Client: Which surface of the target does the binder cover?

Consultant: It covers a strand, the short loop after it and a neighbouring helix face on a PqqD family protein from Leifsonia shinshuensis. The binder is a nanobody.

Client: Here are the sequences, each numbered sequentially rather than by an antibody scheme.

Target: MVHRHARAVVSVETAAGRWAVADVTDFRQFVLTGTSGALWRSFDGHAPDGELVDRLLAAYPGHPASARAECRALIDELVTLRLLEPTHRPEQEQADDAGNGAAR

Starting nanobody: EVQLVESGGGLVQAGGFLRLSCELRGSILSLYSMAWFRQAPGKEREFVAGMSADGSTIEFVKGRFTISRDNAKSTVYLQMSSLKPEDTAIYFCARFARGIIPLTGTPLAYWGRGTQVTVSS

The two are predicted to dock like this:
Amino acid sequence: MVHRHARAVVSVETAAGRWAVADVTDFRQFVLTGTSGALWRSFDGHAPDGELVDRLLAAYPGHPASARAECRALIDELVTLRLLEPTHRPEQEQADDAGNGAAR
Amino acid sequence: EVQLVESGGGLVQAGGFLRLSCELRGSILSLYSMAWFRQAPGKEREFVAGMSADGSTIEFVKGRFTISRDNAKSTVYLQMSSLKPEDTAIYFCARFARGIIPLTGTPLAYWGRGTQVTVSS
């Protein structure tokens, strides 16, 4: 699954790994810290969630065994809160109809 | 089933103090962010204090209200001091994902039923 920051969401990093986040259409406001703050910038609409989690956990080789499941649960919550949204496939030109194969 | 059970509310004179408790059942407290919100009659629910799973806190009632937790008892507290009549409200506990502290209410969180705090002048 690939995600980006939801279109209505603005954010600013207030300290390393700490983000102030707001939805400008309904005025919900959040502070993201810890793991969610560490991942927040990396959601760019291109990298799969699993890759982002793998990169985060590789930076902390002493992490507990539960850390991957916690990261996945966190991403699910950010989607549930509509702070993240799924993206369409990025290569529209190369993903043309089935009659032309992979690269167009 | 996830349940949040608030307690410790009541009637208190201005200048007094209370400690509210919120027990998280059916879930592991140390994995989650927790917050207190309040709602006065005729007003929207507003943020009071929050604590992320890693211990970071945000407290909007400066110098008077302090959030804390006891993971062994699966309980979050709101210590309220120097109470004023404008603190009169129903106080709600809420559970959120690790590292997320909502500053505005959301129906998508797990909410308790609330506990009434009434401060007489």

How do they meet?

Consultant: The binder's CDR3 runs along the target strand from Arg28 to Val31, and its Ile100 nestles among target Leu32, Leu74, Glu77, Leu78 and Leu81. CDR2 reaches target Val31. All structures and binding outcomes here are computed, not measured. Each variant is compared with the template, the best design so far.

Client: Could I101P cost the binder some of its grip?

Consultant: Yes, the predicted grip loosens sharply. Binder Ile101, in CDR3, makes a backbone-to-backbone hydrogen bond with target Val31, while the variant has no reliable docked position. Proline lacks an amide hydrogen and restricts the backbone, which probably disrupts this pairing.

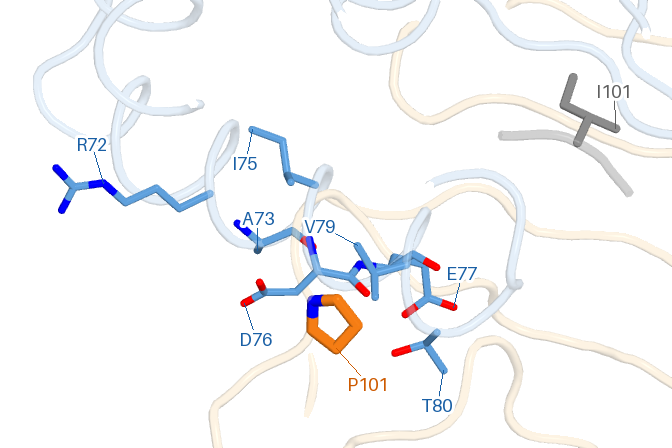
I101P laid onto the template's pose, with the old side chain gray, the new one orange and target residues, including Asp76, Glu77 and Thr80, blue. Dashes in these pictures mark polar contacts in a single prediction; the text follows the consensus of the predictions, so the two can differ.

Client: Does L103W undermine what the template does well?

Consultant: Yes, severely, in the prediction. Binder Leu103, also in CDR3, pairs with the backbone of target Gln29 and rests against Gln29 and Val31. Tryptophan yields no trustworthy complex, perhaps because its double ring is too large here.

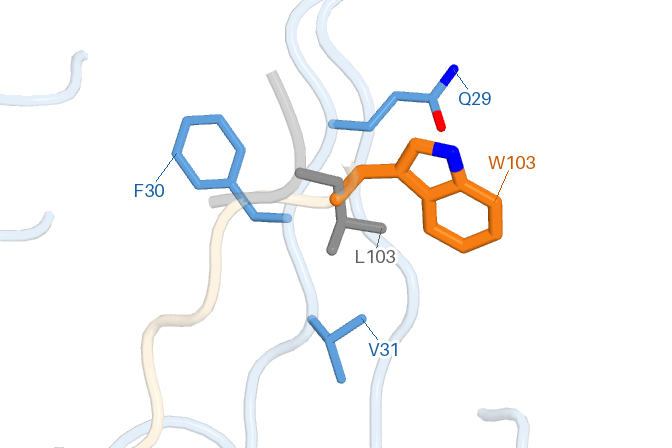
L103W beside target Gln29, Phe30 and Val31.

Client: If L103N were made, would binding suffer?

Consultant: Yes, predicted binding suffers badly, with no dependable pose. Asparagine is close to leucine in size but polar, so it likely makes a poor cover for target Val31.

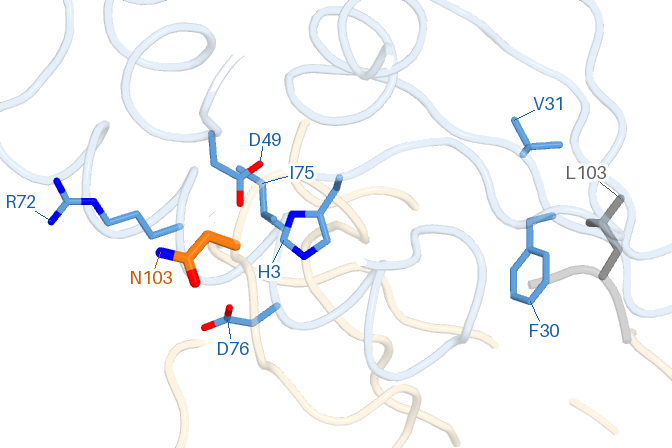
L103N laid onto the template's pose, with target residues including Phe30 and Val31.

Client: Following S56K, how does the binder compare with the template?

Consultant: It is predicted to bind worse. Binder Ser56, in CDR2, has no consistent target contact, and the lysine variant cannot be placed with confidence. A positive charge near target Arg18 may be unwelcome, though no contact demonstrates that.

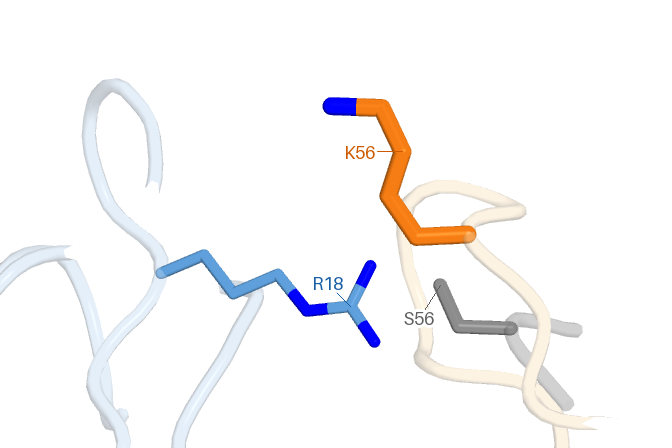
S56K near target Arg18.

Client: What's the effect of I58G?

Consultant: Negative, as modelled. Binder Ile58, in CDR2, leans on target Val31. Glycine removes that side chain and the docking becomes uncertain, suggesting that this hydrophobic contact helps seat the binder.

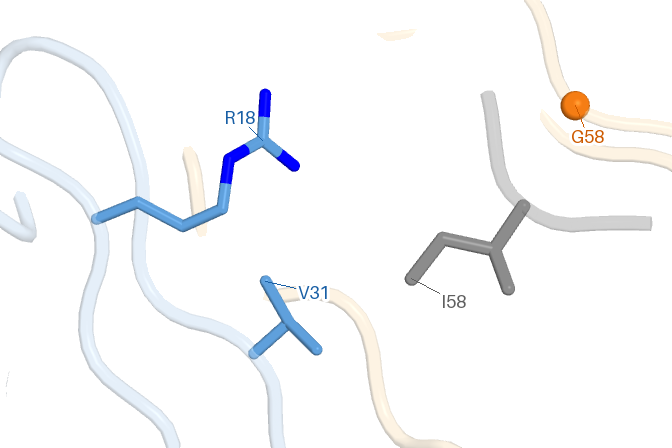
I58G with target Arg18 and Val31.

Client: Does I58L compromise recognition of the target?

Consultant: Yes, predicted recognition is weaker, and the pose is again unresolved. Leucine is just as large and similarly greasy but branches farther from the backbone, so the fit against target Val31 seems to depend on isoleucine's shape.

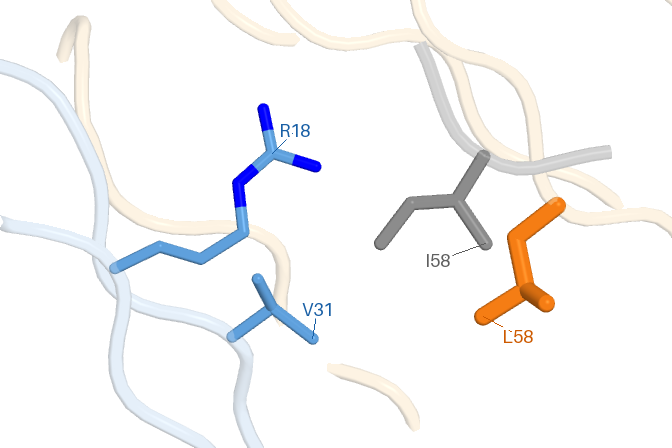
I58L with target Arg18 and Val31.

Client: Could L103F loosen the binder's grip?

Consultant: Yes, the computed grip is far weaker. Leucine's contacts with target Gln29 and Val31 give way to no convincing arrangement. Phenylalanine is hydrophobic too, so that property alone appears insufficient.

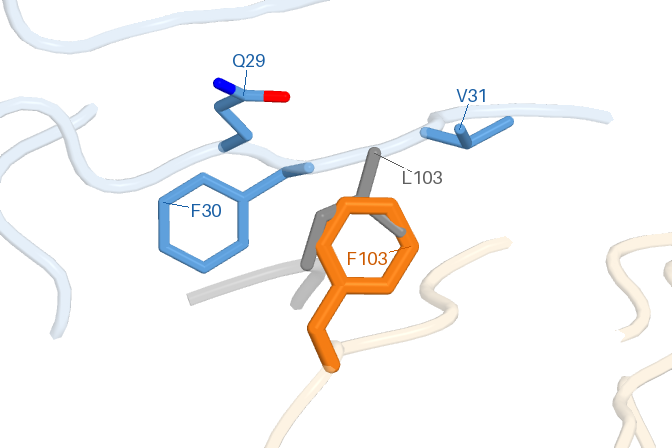
L103F beside target Gln29, Phe30 and Val31.

Client: Does T57Y undermine the template's strengths?

Consultant: No, it builds on them, with better predicted binding, and becomes the template. Binder Thr57, in CDR2, only grazes target Arg18, whereas Tyr57 hydrogen-bonds to it through the binder's backbone. The ring makes no evident target contact, so it may help by positioning the loop.

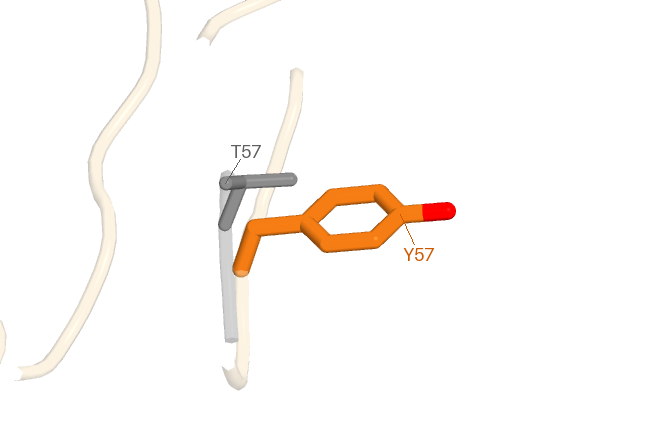
T57Y, with no target residue close enough to be drawn.

Client: Would binding suffer with Y57G?

Consultant: Yes, it is expected to suffer greatly. In place of the bond from binder Tyr57 to target Arg18, there is no credible pose. Glycine still has the backbone atoms for that bond, but its flexibility may leave CDR2 poorly organized.

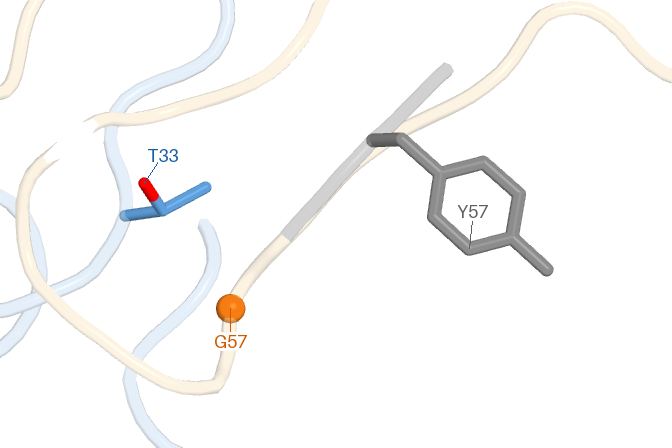
Y57G laid onto the template's pose, with target Thr33.

Client: How does F96L compare with the template?

Consultant: Its predicted binding is worse. Binder Phe96, in CDR3, has no persistent target contact here. Leucine brushes target Glu77, and the backbone of binder Arg98 gains a hydrogen bond to target Ser36. Those gains don't explain the decline; the aromatic ring may support the loop itself.

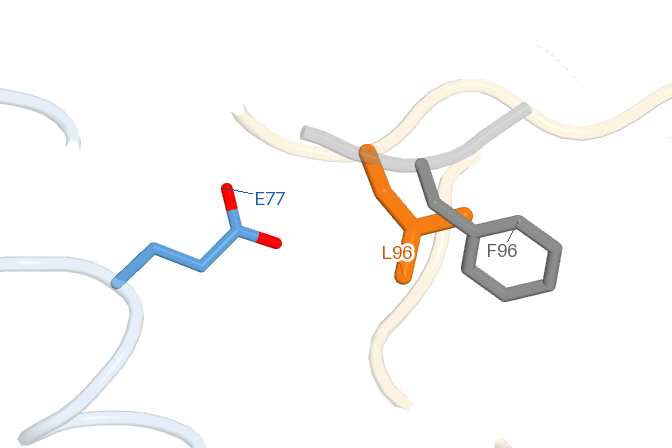
F96L near target Glu77.

Client: What's the effect of P102L?

Consultant: Negative, and strongly so in the prediction. Binder Pro102, in CDR3, sits against target Phe30, while the leucine variant finds no reliable pose. Proline's ring may both fit that aromatic surface and hold the loop in shape.

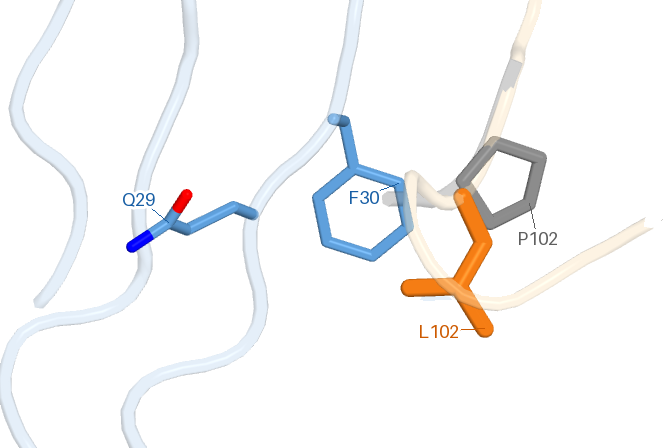
P102L beside target Gln29 and Phe30.

Client: Does M34L compromise recognition?

Consultant: No, predicted recognition improves, and this variant becomes the template. Neither methionine nor leucine at this CDR1 position keeps contact with the target, but binder Asp54 gains a hydrogen bond to the backbone of target Gly34. Altered packing within the nanobody may adjust CDR2 indirectly.

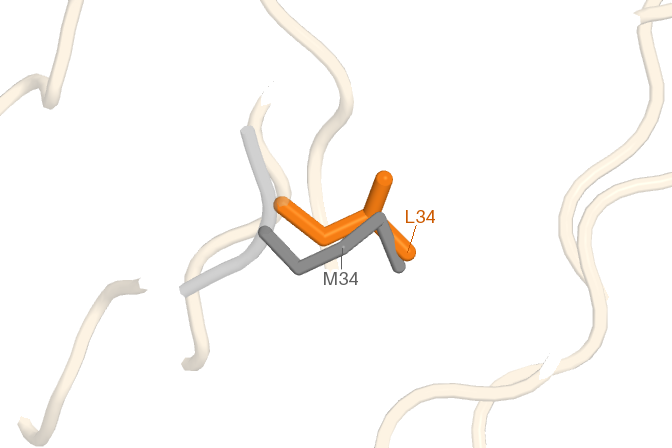
M34L, with no target residue near enough to be drawn.

Client: On this template, could P102L cost some grip?

Consultant: Yes, the modelled grip loosens greatly. This time there is a pose, and leucine touches target Phe30 as proline does. Binder Ala97, Arg98 and Thr104 add hydrogen bonds to target Glu77, Ser36 and Phe27 respectively, while Thr104 loses its packing on target Arg28. The extra bonds don't rescue it, which suggests that proline's hold on loop shape matters more.

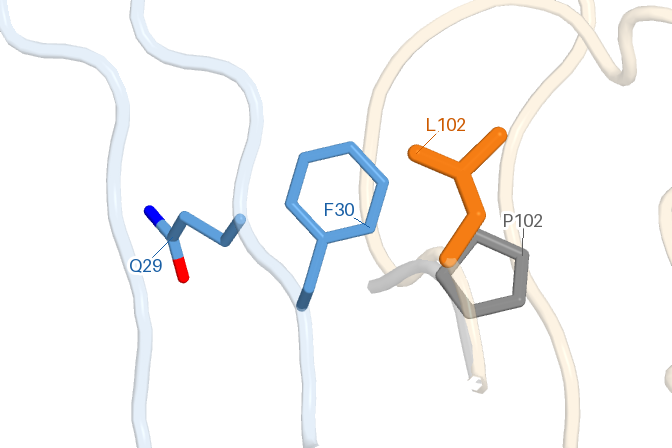
P102L on the updated template, beside target Gln29 and Phe30.

Client: Does A53G undermine what the template has going for it?

Consultant: No, it builds on it with a large predicted gain and becomes the template. This CDR2 position has no stable target contact before or after, but the interface shifts. Binder Leu31 and Phe96 now pack against target Glu70 and Glu77 respectively, and binder Asp54 replaces Ser52 in hydrogen-bonding to target Thr33. Binder Tyr57 loses its bond to target Arg18, and binder Arg98 its salt bridge with target Glu70. Glycine may allow a turn that seats the binder better.

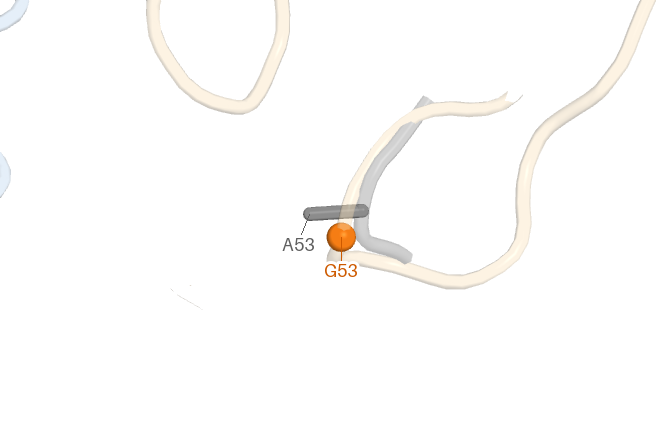
A53G, with no target residue within drawing range.

Client: If F96Y were made, would binding suffer?

Consultant: No, predicted binding holds about steady, and the template stays. Binder Phe96 now rests on target Glu77 and Leu81; tyrosine keeps only Leu81. The added hydroxyl seems tolerated, consistent with the aromatic ring being the useful part.

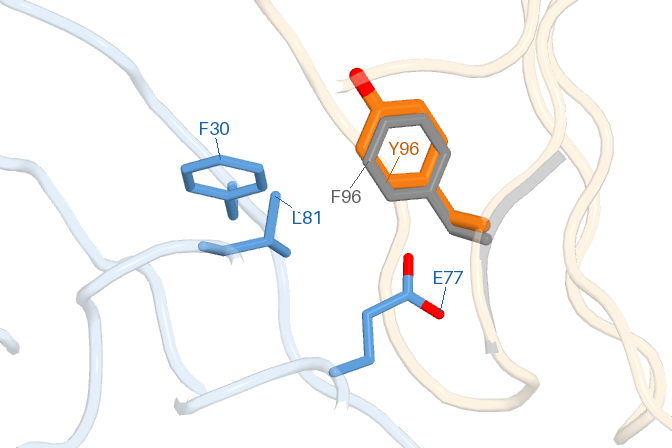
F96Y with target Phe30, Glu77 and Leu81.

Client: Following G99N, how does the binder compare?

Consultant: It is expected to bind comparably, so the mutation isn't kept. Asparagine preserves the backbone hydrogen bonds of binder Gly99, in CDR3, to target Thr33 and Ser36, adding packing on Thr33 and a bond to target Thr35. Elsewhere, binder Ser52 takes back the Thr33 bond from Asp54, and Tyr57 regains target Arg18. Binder Leu31 leaves target Glu70, and Phe96 trades target Glu77 for Phe30. Gains and losses apparently cancel.

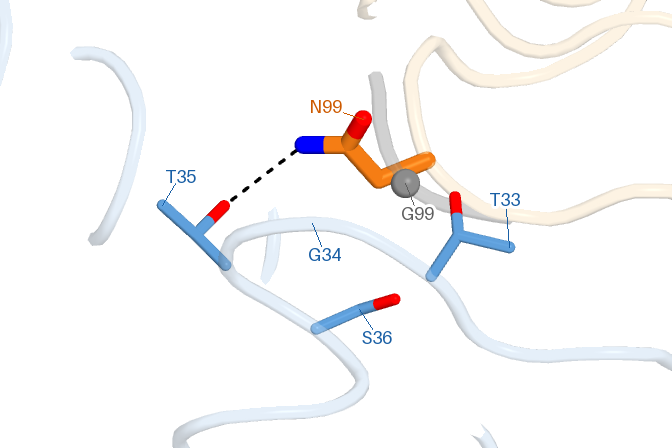
G99N with target Thr33, Gly34, Thr35 and Ser36.

Client: What's the effect of L108P, briefly?

Consultant: Strongly negative, as computed. Binder Leu108, late in CDR3, lies against target Leu81, and proline loses that contact. Binder Phe96 also comes away from target Glu77 and Leu81, and binder Leu31 from target Glu70. New contacts from binder Tyr57 to target Arg18 and binder Leu103 to target Phe30 don't compensate. Proline probably distorts the loop where it meets the helix.

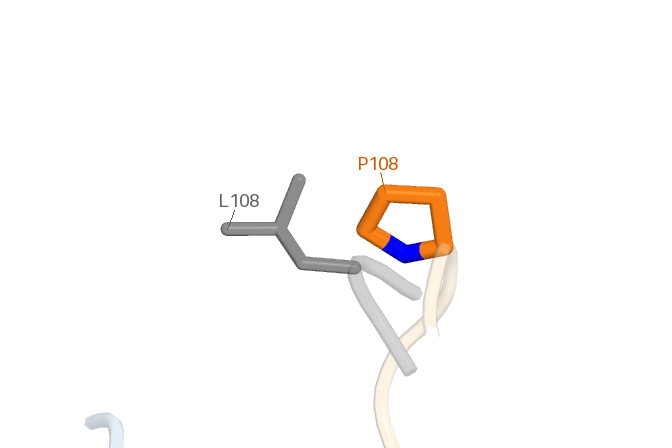
L108P, with the old binder laid onto the new pose and no target residue close enough to be drawn.

Client: Does P102R compromise recognition?

Consultant: Yes, predicted recognition is heavily compromised. Arginine keeps proline's contact with target Phe30 but also presses against target Arg28, bringing positive charges together. Binder Leu31 and Phe96 lose their helix contacts, while Tyr57 and Leu103 gain target Arg18 and Phe30, as with L108P. Repulsion may contribute, but uncharged leucine also fares badly here, so losing proline is the likelier shared cause.

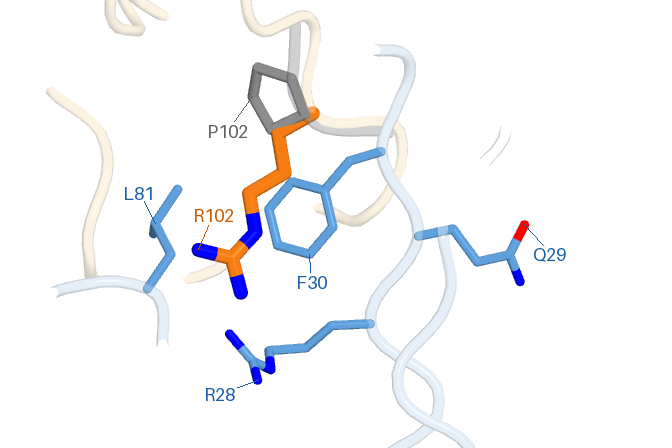
P102R with target Arg28, Gln29, Phe30 and Leu81.

Client: Could L103F cost the current template some grip?

Consultant: Yes, the predicted grip slackens a great deal. Phenylalanine keeps leucine's backbone bond to target Gln29 and its packing on Gln29 and Val31, and adds Phe30. Binder Thr104 gains hydrogen bonds to target Phe27 and Gln29 but loses Arg28, and binder Leu108 leaves target Leu81. The larger ring may displace CDR3, trading helix contact for strand contact.

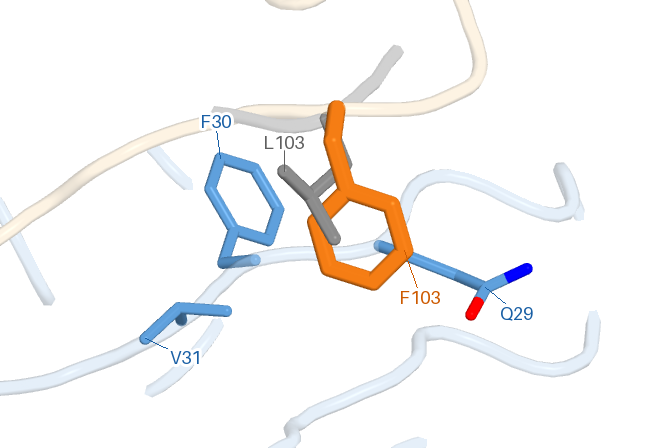
L103F on the current template, beside target Gln29, Phe30 and Val31.

Client: Which design is best overall?

Consultant: The one carrying M34L/A53G/T57Y. It has a confidently modelled interface and is predicted to bind far better than the start, although none of the three mutated positions holds a steady target contact in it.

Its sequence is: EVQLVESGGGLVQAGGFLRLSCELRGSILSLYSLAWFRQAPGKEREFVAGMSGDGSYIEFVKGRFTISRDNAKSTVYLQMSSLKPEDTAIYFCARFARGIIPLTGTPLAYWGRGTQVTVSS

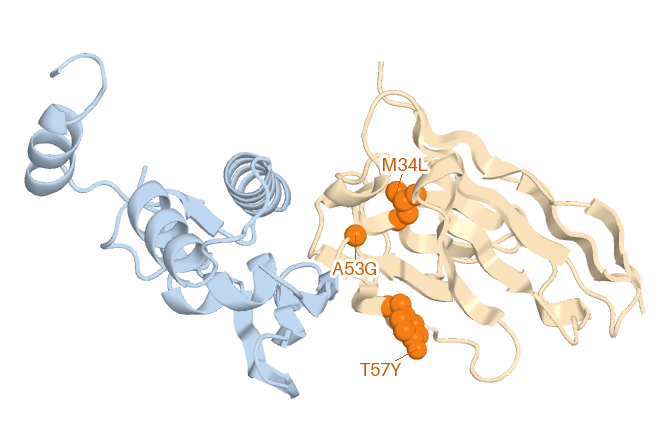
The whole final complex, target pale blue and binder pale orange, with the side chains that differ from the start as orange spheres.

Client: What does this target want from a binder?

Consultant: The predictions favor a CDR3 that pairs backbone to backbone with target Gln29, Val31 and Thr33, through binder Leu103, Ile101 and Gly99. They favor proline at binder position 102 against target Phe30, leucine at 103 and isoleucine at 58 over target Val31, and leucine at 108 with phenylalanine or tyrosine at 96 against target Leu81. Binder Ile100 fills the hydrophobic patch between strand and helix, though no variant tests it. Behind the interface, they favor Leu34, Gly53 and Tyr57 in the binder, probably for shaping the loops.

They disfavor proline at binder positions 101 and 108, leucine or arginine at 102, aromatics or asparagine at 103, leucine at 96, lysine at 56, glycine at 57, and glycine or leucine at 58. Overall, the predictions favor a well-shaped loop that meets strand and helix together over one that simply adds contacts.